# Editing a minibinder against an EthD family reductase

The site on this EthD family reductase from Stappiaceae posed a problem of mixed chemistry. Aliphatic side chains from helices and neighbouring strands formed a greasy surface, bordered by amides, charges and exposed backbone groups. A binder had to cover the nonpolar part while leaving those polar groups with partners or with access to water.

Target sequence: MSATLHVMYPTGEGLTFDHDYYAGHHMKLVRDGLGDVAESMSASRGIAGGPDIPPGYFAVFTLSVASLDVLQGALANSQAILDDIPNYYNGRPTILIGETIQ

Starting minibinder, 76 residues: QSAEEEAERLMEELPKDPQAVMDYLQELARNGQIDRAEAIVAILEAKFEEEGFSGFEYFILQFLSQYLAYFRRNSQ

Predicted starting complex, target first:
């Protein structure tokens, strides 16, 4: 069973998200730092929350790795990636640790 | 050593050796001391809240909190 990390960037009053910085600079940091251990990674831009409902998140990032142990090591070595977040988002991300169902 | 004293030590160690901090707390859980591991994480969260979290500290503590909750659910 693969382990997953989901990083979600909620919208909210006063919250801002620099989509160009995230897609360019931040995602380069992510690919450079996590590319070797990632089984897959993706980032999605929020576009809707339902009929006439704006998206609840600016973006959602998903990472899949071989195990929780691999994920732990990846996080321990990702200080530069994680400390870059304030450069594009002024809120607190929501984090979900999971495992693949399929 | 008290959970408060351990949390203060681990707070100093986290930027120096994050892997060792995570390994220590997870090993406490594996050795039947999950209540102590959870108490230490809660104290760390409170201390970093007082000082302000870095992005790194926030993610490590969120990972540990969720890992320990997962471990407790699967330890029977």
């Amino acid at each position: 069973m693969s382990a997953t990390l989901h990083v979600m960037y909620p919208t909210g009053e006063g919250l801002t998200f620099d989509h160009d910085y995230y897609a360019g600079h931040h995602m380069k940091l992510v690919r450079d730092g996590l590319g070797d251990v990632a089984e897959s990674m993706s980032a999605s831009r929020g576009i809707a929350g339902g009929p006439d409902i704006p998206p609840g998140y600016f973006a959602v990032f998903t990472l899949s790795v071989a195990s929780l142990d691999v994920l732990q090591g990846a996080l321990a070595n990702s200080q530069a990636i994680l400390d870059d977040i304030p450069n594009y988002y002024n809120g607190r991300p929501t984090i979900l640790i999971g495992e693949t169902i399929q | 050593q008290s959970a408060e004293e351990e949390a203060e030590r681990l707070m100093e160690e986290l930027p120096k050796d994050p892997q060792a901090v995570m390994d220590y707390l997870q090993e406490l859980a594996r050795n039947g001391q999950i209540d102590r591991a959870e108490a230490i994480v809660a104290i760390l969260e409170a201390k970093f809240e007082e000082e302000g979290f870095s992005g790194f500290e926030y993610f490590i503590l969120q990972f540990l909190s969720q890992y320990l909750a997962y471990f407790r659910r699967n330890s029977q």

Every structure here was modelled, and every effect on binding was computed rather than measured.

At the start, the binder's helix 4 laid Phe56, Tyr58, Phe59, Ile60, Phe63 and Tyr67 across the site, while its Gln66 hydrogen-bonded to the backbone of a target strand. Binder helix 2 met the target's helical Gln72 and Ala76. Each mutant was made from the best design so far, called the template, and compared with it.

## Met22Leu

Met22Leu, in binder helix 2, gave a predicted loss and was dropped. Methionine had rested against target Gln72 and Ala76, whereas leucine reached only Gln72. Both are hydrophobic, so the shorter, branched shape of leucine was the likely problem.

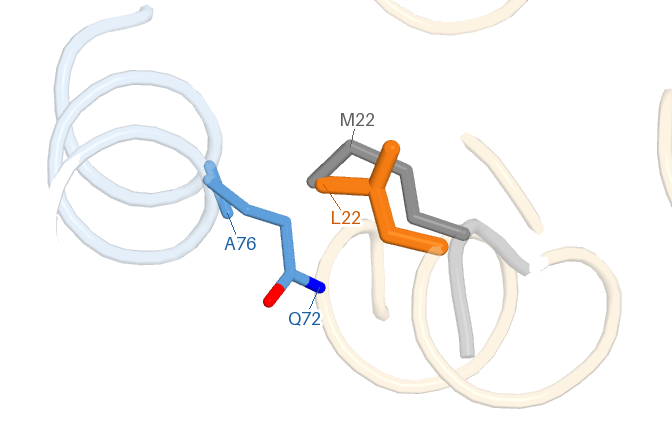
Met22Leu beside target Gln72 and Ala76, with the old side chain gray, the new one orange and target residues blue. These views use one predicted model apiece and draw its polar contacts as dashes; a bond that most other predictions lack is treated as absent in the text.

## Asp23Gln

With Asp23Gln in helix 2, predicted binding was much weaker, and the template stood. Aspartate had hydrogen-bonded to target Gln72, but glutamine found no lasting partner. Binder Pro18 also lost contact with target Ala76, suggesting that the longer side chain disturbed how this helix sat.

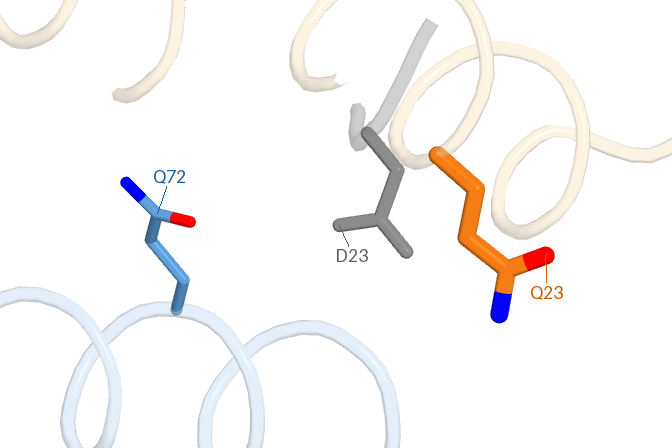
Asp23Gln shown with target Gln72.

## Met22Gln and Tyr70Ile

The mutant combining Met22Gln in helix 2 with Tyr70Ile in helix 4 scored far below the template and was discarded. Like leucine, Gln22 kept target Gln72 but lost Ala76. Binder position 70 traded a glancing contact with target Glu99 for an equally faint one with Ile97. The loss could not be apportioned between the edits.

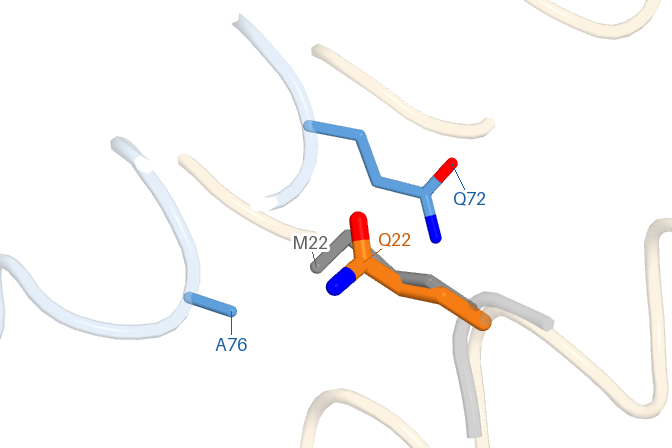
Met22Gln shown with target Gln72 and Ala76.

## Gly55Val

Gly55Val, early in helix 4, produced a predicted gain and entered the template. Glycine had offered only a backbone hydrogen bond to target Asp83. That bond was absent from this model, but valine nestled against target Leu82, Ile85 and Pro86. Covering this nonpolar helical patch, which glycine had no side chain to reach, probably accounted for the gain.

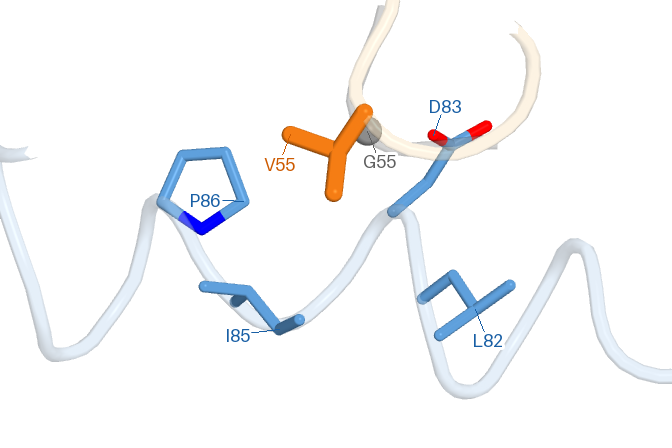
Gly55Val among target Leu82, Asp83, Ile85 and Pro86.

## Phe56Ser

By the model, Phe56Ser in helix 4 made the design much less likely to bind, so phenylalanine stayed. The ring had lain against target Ala76 and Gln79. Serine lost Ala76 but kept Gln79 and the backbone bond to target Asp83, adding a further hydrogen bond to Asp83 and contact with Leu82. Binder Phe48 also met target Arg92. These additions apparently could not replace the ring's broad cover of the target helix.

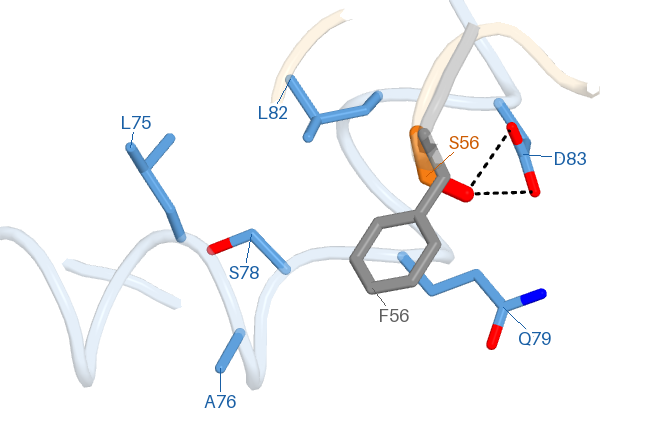
Phe56Ser with target residues including Ala76, Gln79, Leu82 and Asp83.

## Met22Ser

Met22Ser scored below the template and was not kept. From helix 2, serine touched target Gln72 and hydrogen-bonded to it, but gave up methionine's contact with Ala76. Every replacement at binder position 22 had lost that contact, which suggested that reach mattered more here than an added polar bond.

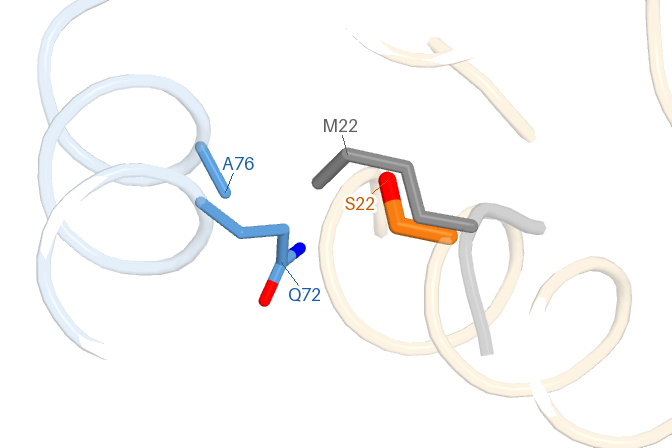
Met22Ser next to target Gln72 and Ala76.

## Gln26Lys and Tyr58Phe

When Gln26Lys in helix 2 was paired with Tyr58Phe in helix 4, predicted binding was stronger, and both edits were carried forward. Lysine preserved the hydrogen bond to target Gln72, leaned against that residue and formed a salt bridge with target Asp69. Binder Gln19 also came to rest on Gln72. Phe58 stayed against target Arg92 and Ile95 but, lacking a hydroxyl, lost the bond to the Pro93 backbone. The new charge pair was a plausible contributor, although neither edit was tested alone.

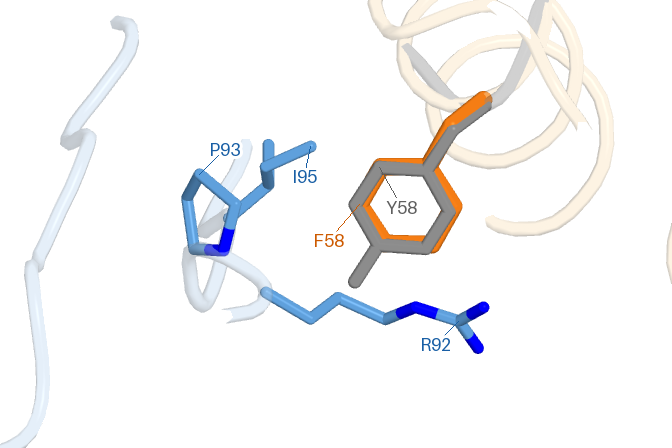
Tyr58Phe with target Arg92, Pro93 and Ile95.

## Phe58Trp

A predicted loss followed Phe58Trp in helix 4, and the template kept phenylalanine. The larger ring retained target Arg92 and Ile95 and added Pro93, while binder Tyr70 gained a hydrogen bond to target Glu99. The contacts therefore did not explain the loss.

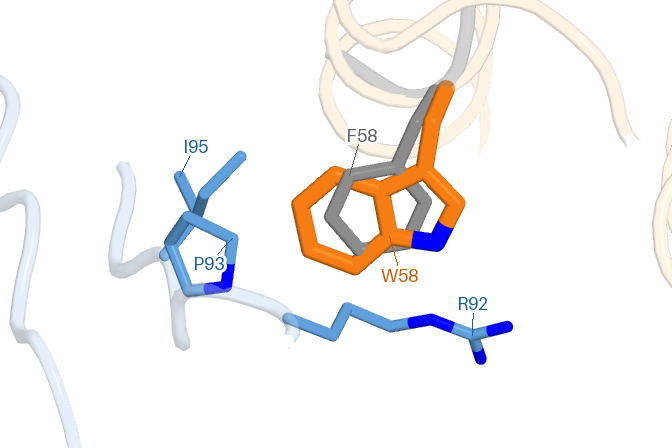
Phe58Trp beside target Arg92, Pro93 and Ile95.

## Asp23Asn

Asp23Asn scored about level with the template and was not adopted. Asparagine, close to aspartate in size, maintained the hydrogen bond from helix 2 to target Gln72. Binder Gln19 switched from touching that residue to hydrogen-bonding with it. Binder position 23 thus seemed to need a short polar group more than a negative charge.

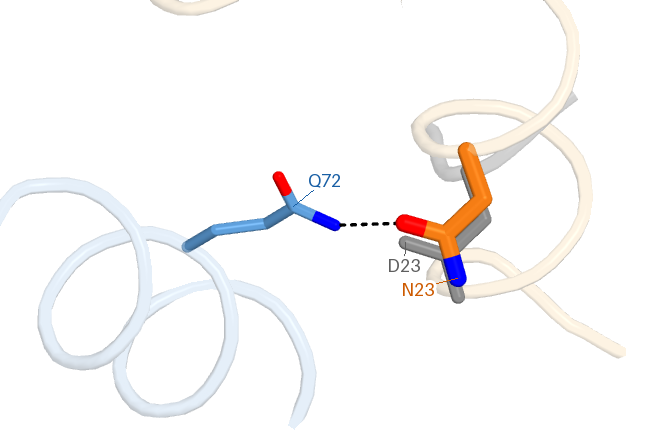
Asp23Asn next to target Gln72.

## Gln66Arg and Tyr70Ala

Together, Gln66Arg and Tyr70Ala in helix 4 weakened predicted binding, and neither was retained. Gln66 had hydrogen-bonded to the backbone of target Ile95 and Ile97. An amide suits an exposed strand because it can both donate and accept. Arginine lay against these residues without those bonds, while Ala70 lost the contact tyrosine had made with target Leu68 in this template. Either edit, or both, could have been responsible.

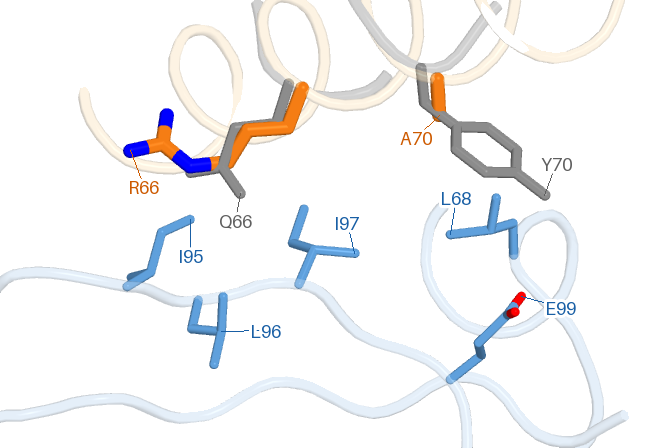
Gln66Arg and Tyr70Ala with target Leu68, Ile95, Leu96, Ile97 and Glu99.

## Phe56Ser on the later template

Phe56Ser, now made alongside binder Lys26 and Phe58, brought a large predicted loss and was rejected again. Serine once more added a hydrogen bond to target Asp83 and contact with Leu82, but it surrendered Ala76 and Ser78. Binder Ile60 came away from target Leu75, although binder Tyr70 bonded to target Glu99. The repeat supported the inference that the ring mattered in either background.

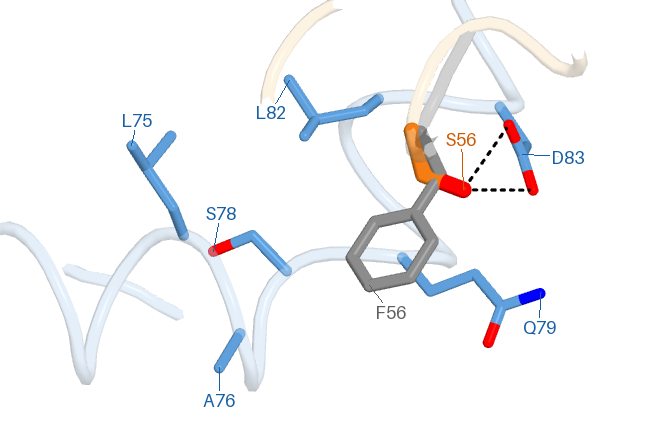
Phe56Ser among target Leu75, Ala76, Ser78, Gln79, Leu82 and Asp83.

## Ser54Lys

Ser54Lys, in the loop before helix 4, left predicted binding essentially unchanged, and serine remained. It had only brushed target Asp83, and lysine made no persistent contact at all. Placing a positive charge near an acidic residue did not by itself produce a salt bridge.

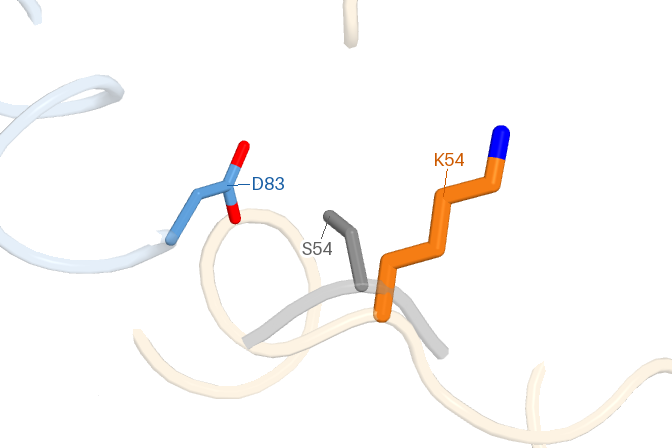
Ser54Lys shown with target Asp83.

## Phe56Val

The Phe56Val mutant scored far below the template and was set aside. Valine touched target Gln79 and Leu82, but lost Ala76, Ser78 and the backbone bond to Asp83. Since small polar and small nonpolar replacements had both fared badly, this helix 4 position probably depended on the size and flat shape of phenylalanine.

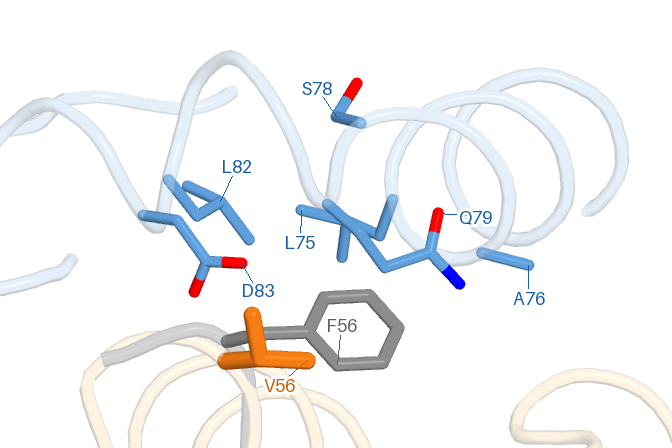
Phe56Val with target residues including Ala76, Ser78, Gln79, Leu82 and Asp83.

## Asp23Leu

Asp23Leu left the design less likely to bind, by the model, and aspartate was kept. Leucine only grazed target Gln72, and its side chain could not hydrogen-bond. Binder Gln19 lost contact with Gln72 too. Binder Tyr70 gained packing and a hydrogen bond with target Glu99, apparently too little to offset the missing polar link from helix 2.

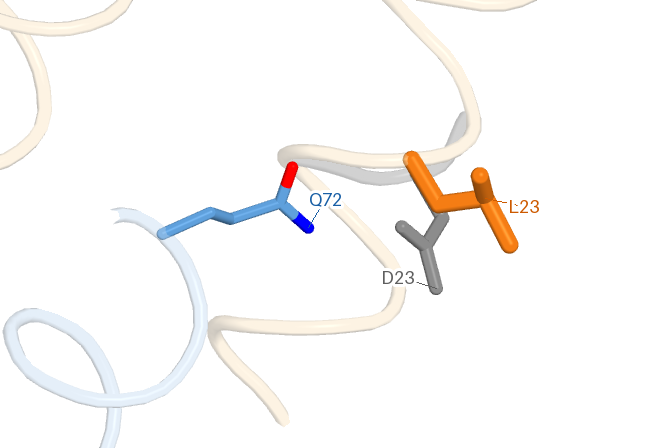
Asp23Leu beside target Gln72.

## Phe59Met

Predicted binding was far weaker with Phe59Met in helix 4, so the template stood. Phenylalanine had occupied a hydrophobic pocket lined by target Val7, Leu82, Ile85, Pro93 and Ile95. Methionine no longer reached Ile85 or Pro93, and binder Tyr70 left target Leu68. New contacts from binder Phe56, Gln62 and Gln66 did not compensate. A slim, flexible chain probably filled this pocket less well than a rigid ring.

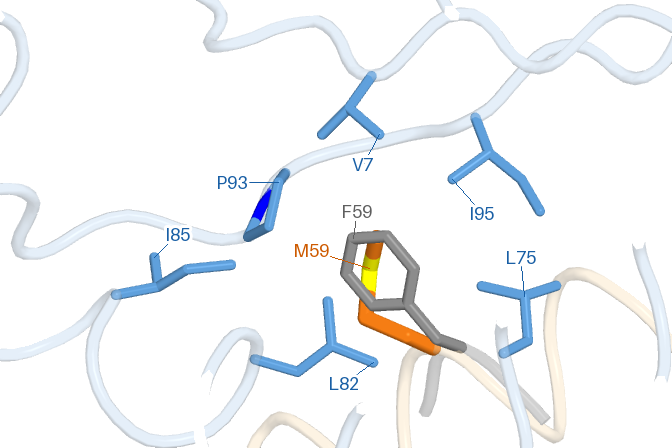
Phe59Met among target Val7, Leu75, Leu82, Ile85, Pro93 and Ile95.

## Val55Met

Val55Met scored above the template and was carried forward. In the template, valine had touched target Leu82, Ile85 and Pro86, with the backbone bond to Asp83 present again. Methionine preserved all of this and extended to Pro93 in the target loop. Its extra length appeared to continue the trend from glycine to valine, covering more nonpolar surface from the start of helix 4.

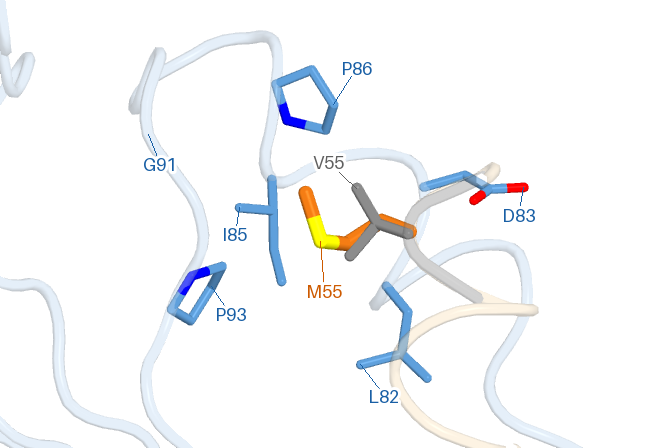
Val55Met with target Leu82, Asp83, Ile85, Pro86, Gly91 and Pro93.

## Phe53Glu and Phe58Tyr

Combining Phe53Glu in the binder loop with Phe58Tyr in helix 4 gave a predicted loss, and both were dropped. Phe53 had skimmed target Arg92, but glutamate formed no stable contact despite its opposite charge. Tyr58 regained the hydrogen bond to the backbone of target Pro93 while losing the packing that Phe58 now made against that residue. Elsewhere, binder Gln19 replaced Pro18 against target Ala76, binder Ser54 bonded to target Asp83, and binder Phe56 met target Leu82. These mixed changes singled out neither edit as the cause.

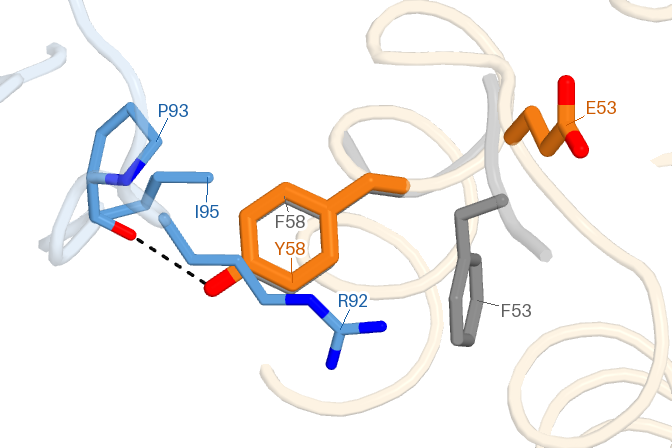
Phe58Tyr and Phe53Glu with target Arg92, Pro93 and Ile95.

## The final design: Gln26Lys, Gly55Met and Tyr58Phe

The best design was the Val55Met mutant, which also carried Gln26Lys and Tyr58Phe. It scored far above the starting design. Its interface was predicted with confidence and included a salt bridge from Glu49 in binder helix 3 to target Arg92.

Final sequence: QSAEEEAERLMEELPKDPQAVMDYLKELARNGQIDRAEAIVAILEAKFEEEGFSMFEFFILQFLSQYLAYFRRNSQ

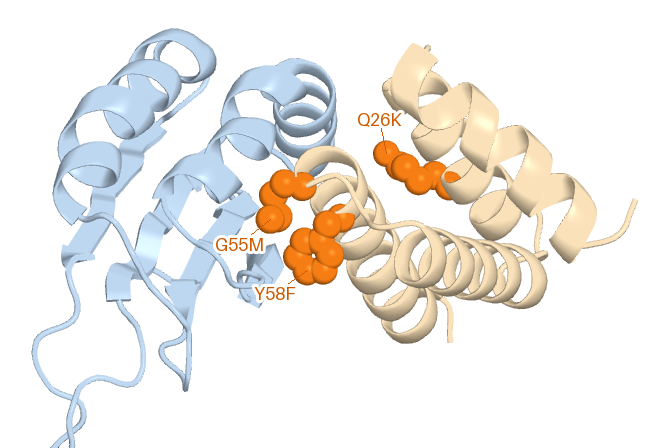
The whole final complex, with the target pale blue, the binder pale orange and side chains that differ from the start as orange spheres.

## What this target wanted from a binder

The predictions favored large hydrophobic side chains along binder helix 4: phenylalanine at 59 in the pocket between target helix and strands, phenylalanine at 56 against the target helix, and methionine at 55 reaching from target Leu82 to Pro93. Phenylalanine was preferred to tryptophan at 58, though its merit over tyrosine was never isolated. Binder Ile60, Phe63 and Tyr67 continued this face but were not varied. Binder Gln66 bonded to the target's strand backbone and appeared worth keeping, on the evidence of a paired edit.

On binder helix 2, the predictions favored side chains fitted around target Gln72. Methionine at 22 also reached target Ala76, and a short hydrogen-bonding residue, aspartate or asparagine, suited 23. Lysine at 26, facing target Asp69, belonged to a favorable pair of edits.

The changes to avoid, by the model, were replacing the rings at binder positions 56 and 59 with smaller side chains, losing reach at 22, and putting a longer or nonpolar residue at 23. Charges introduced at loop positions 53 and 54 found no partner, and added hydrogen bonds did not make up for lost packing at 22 or 56.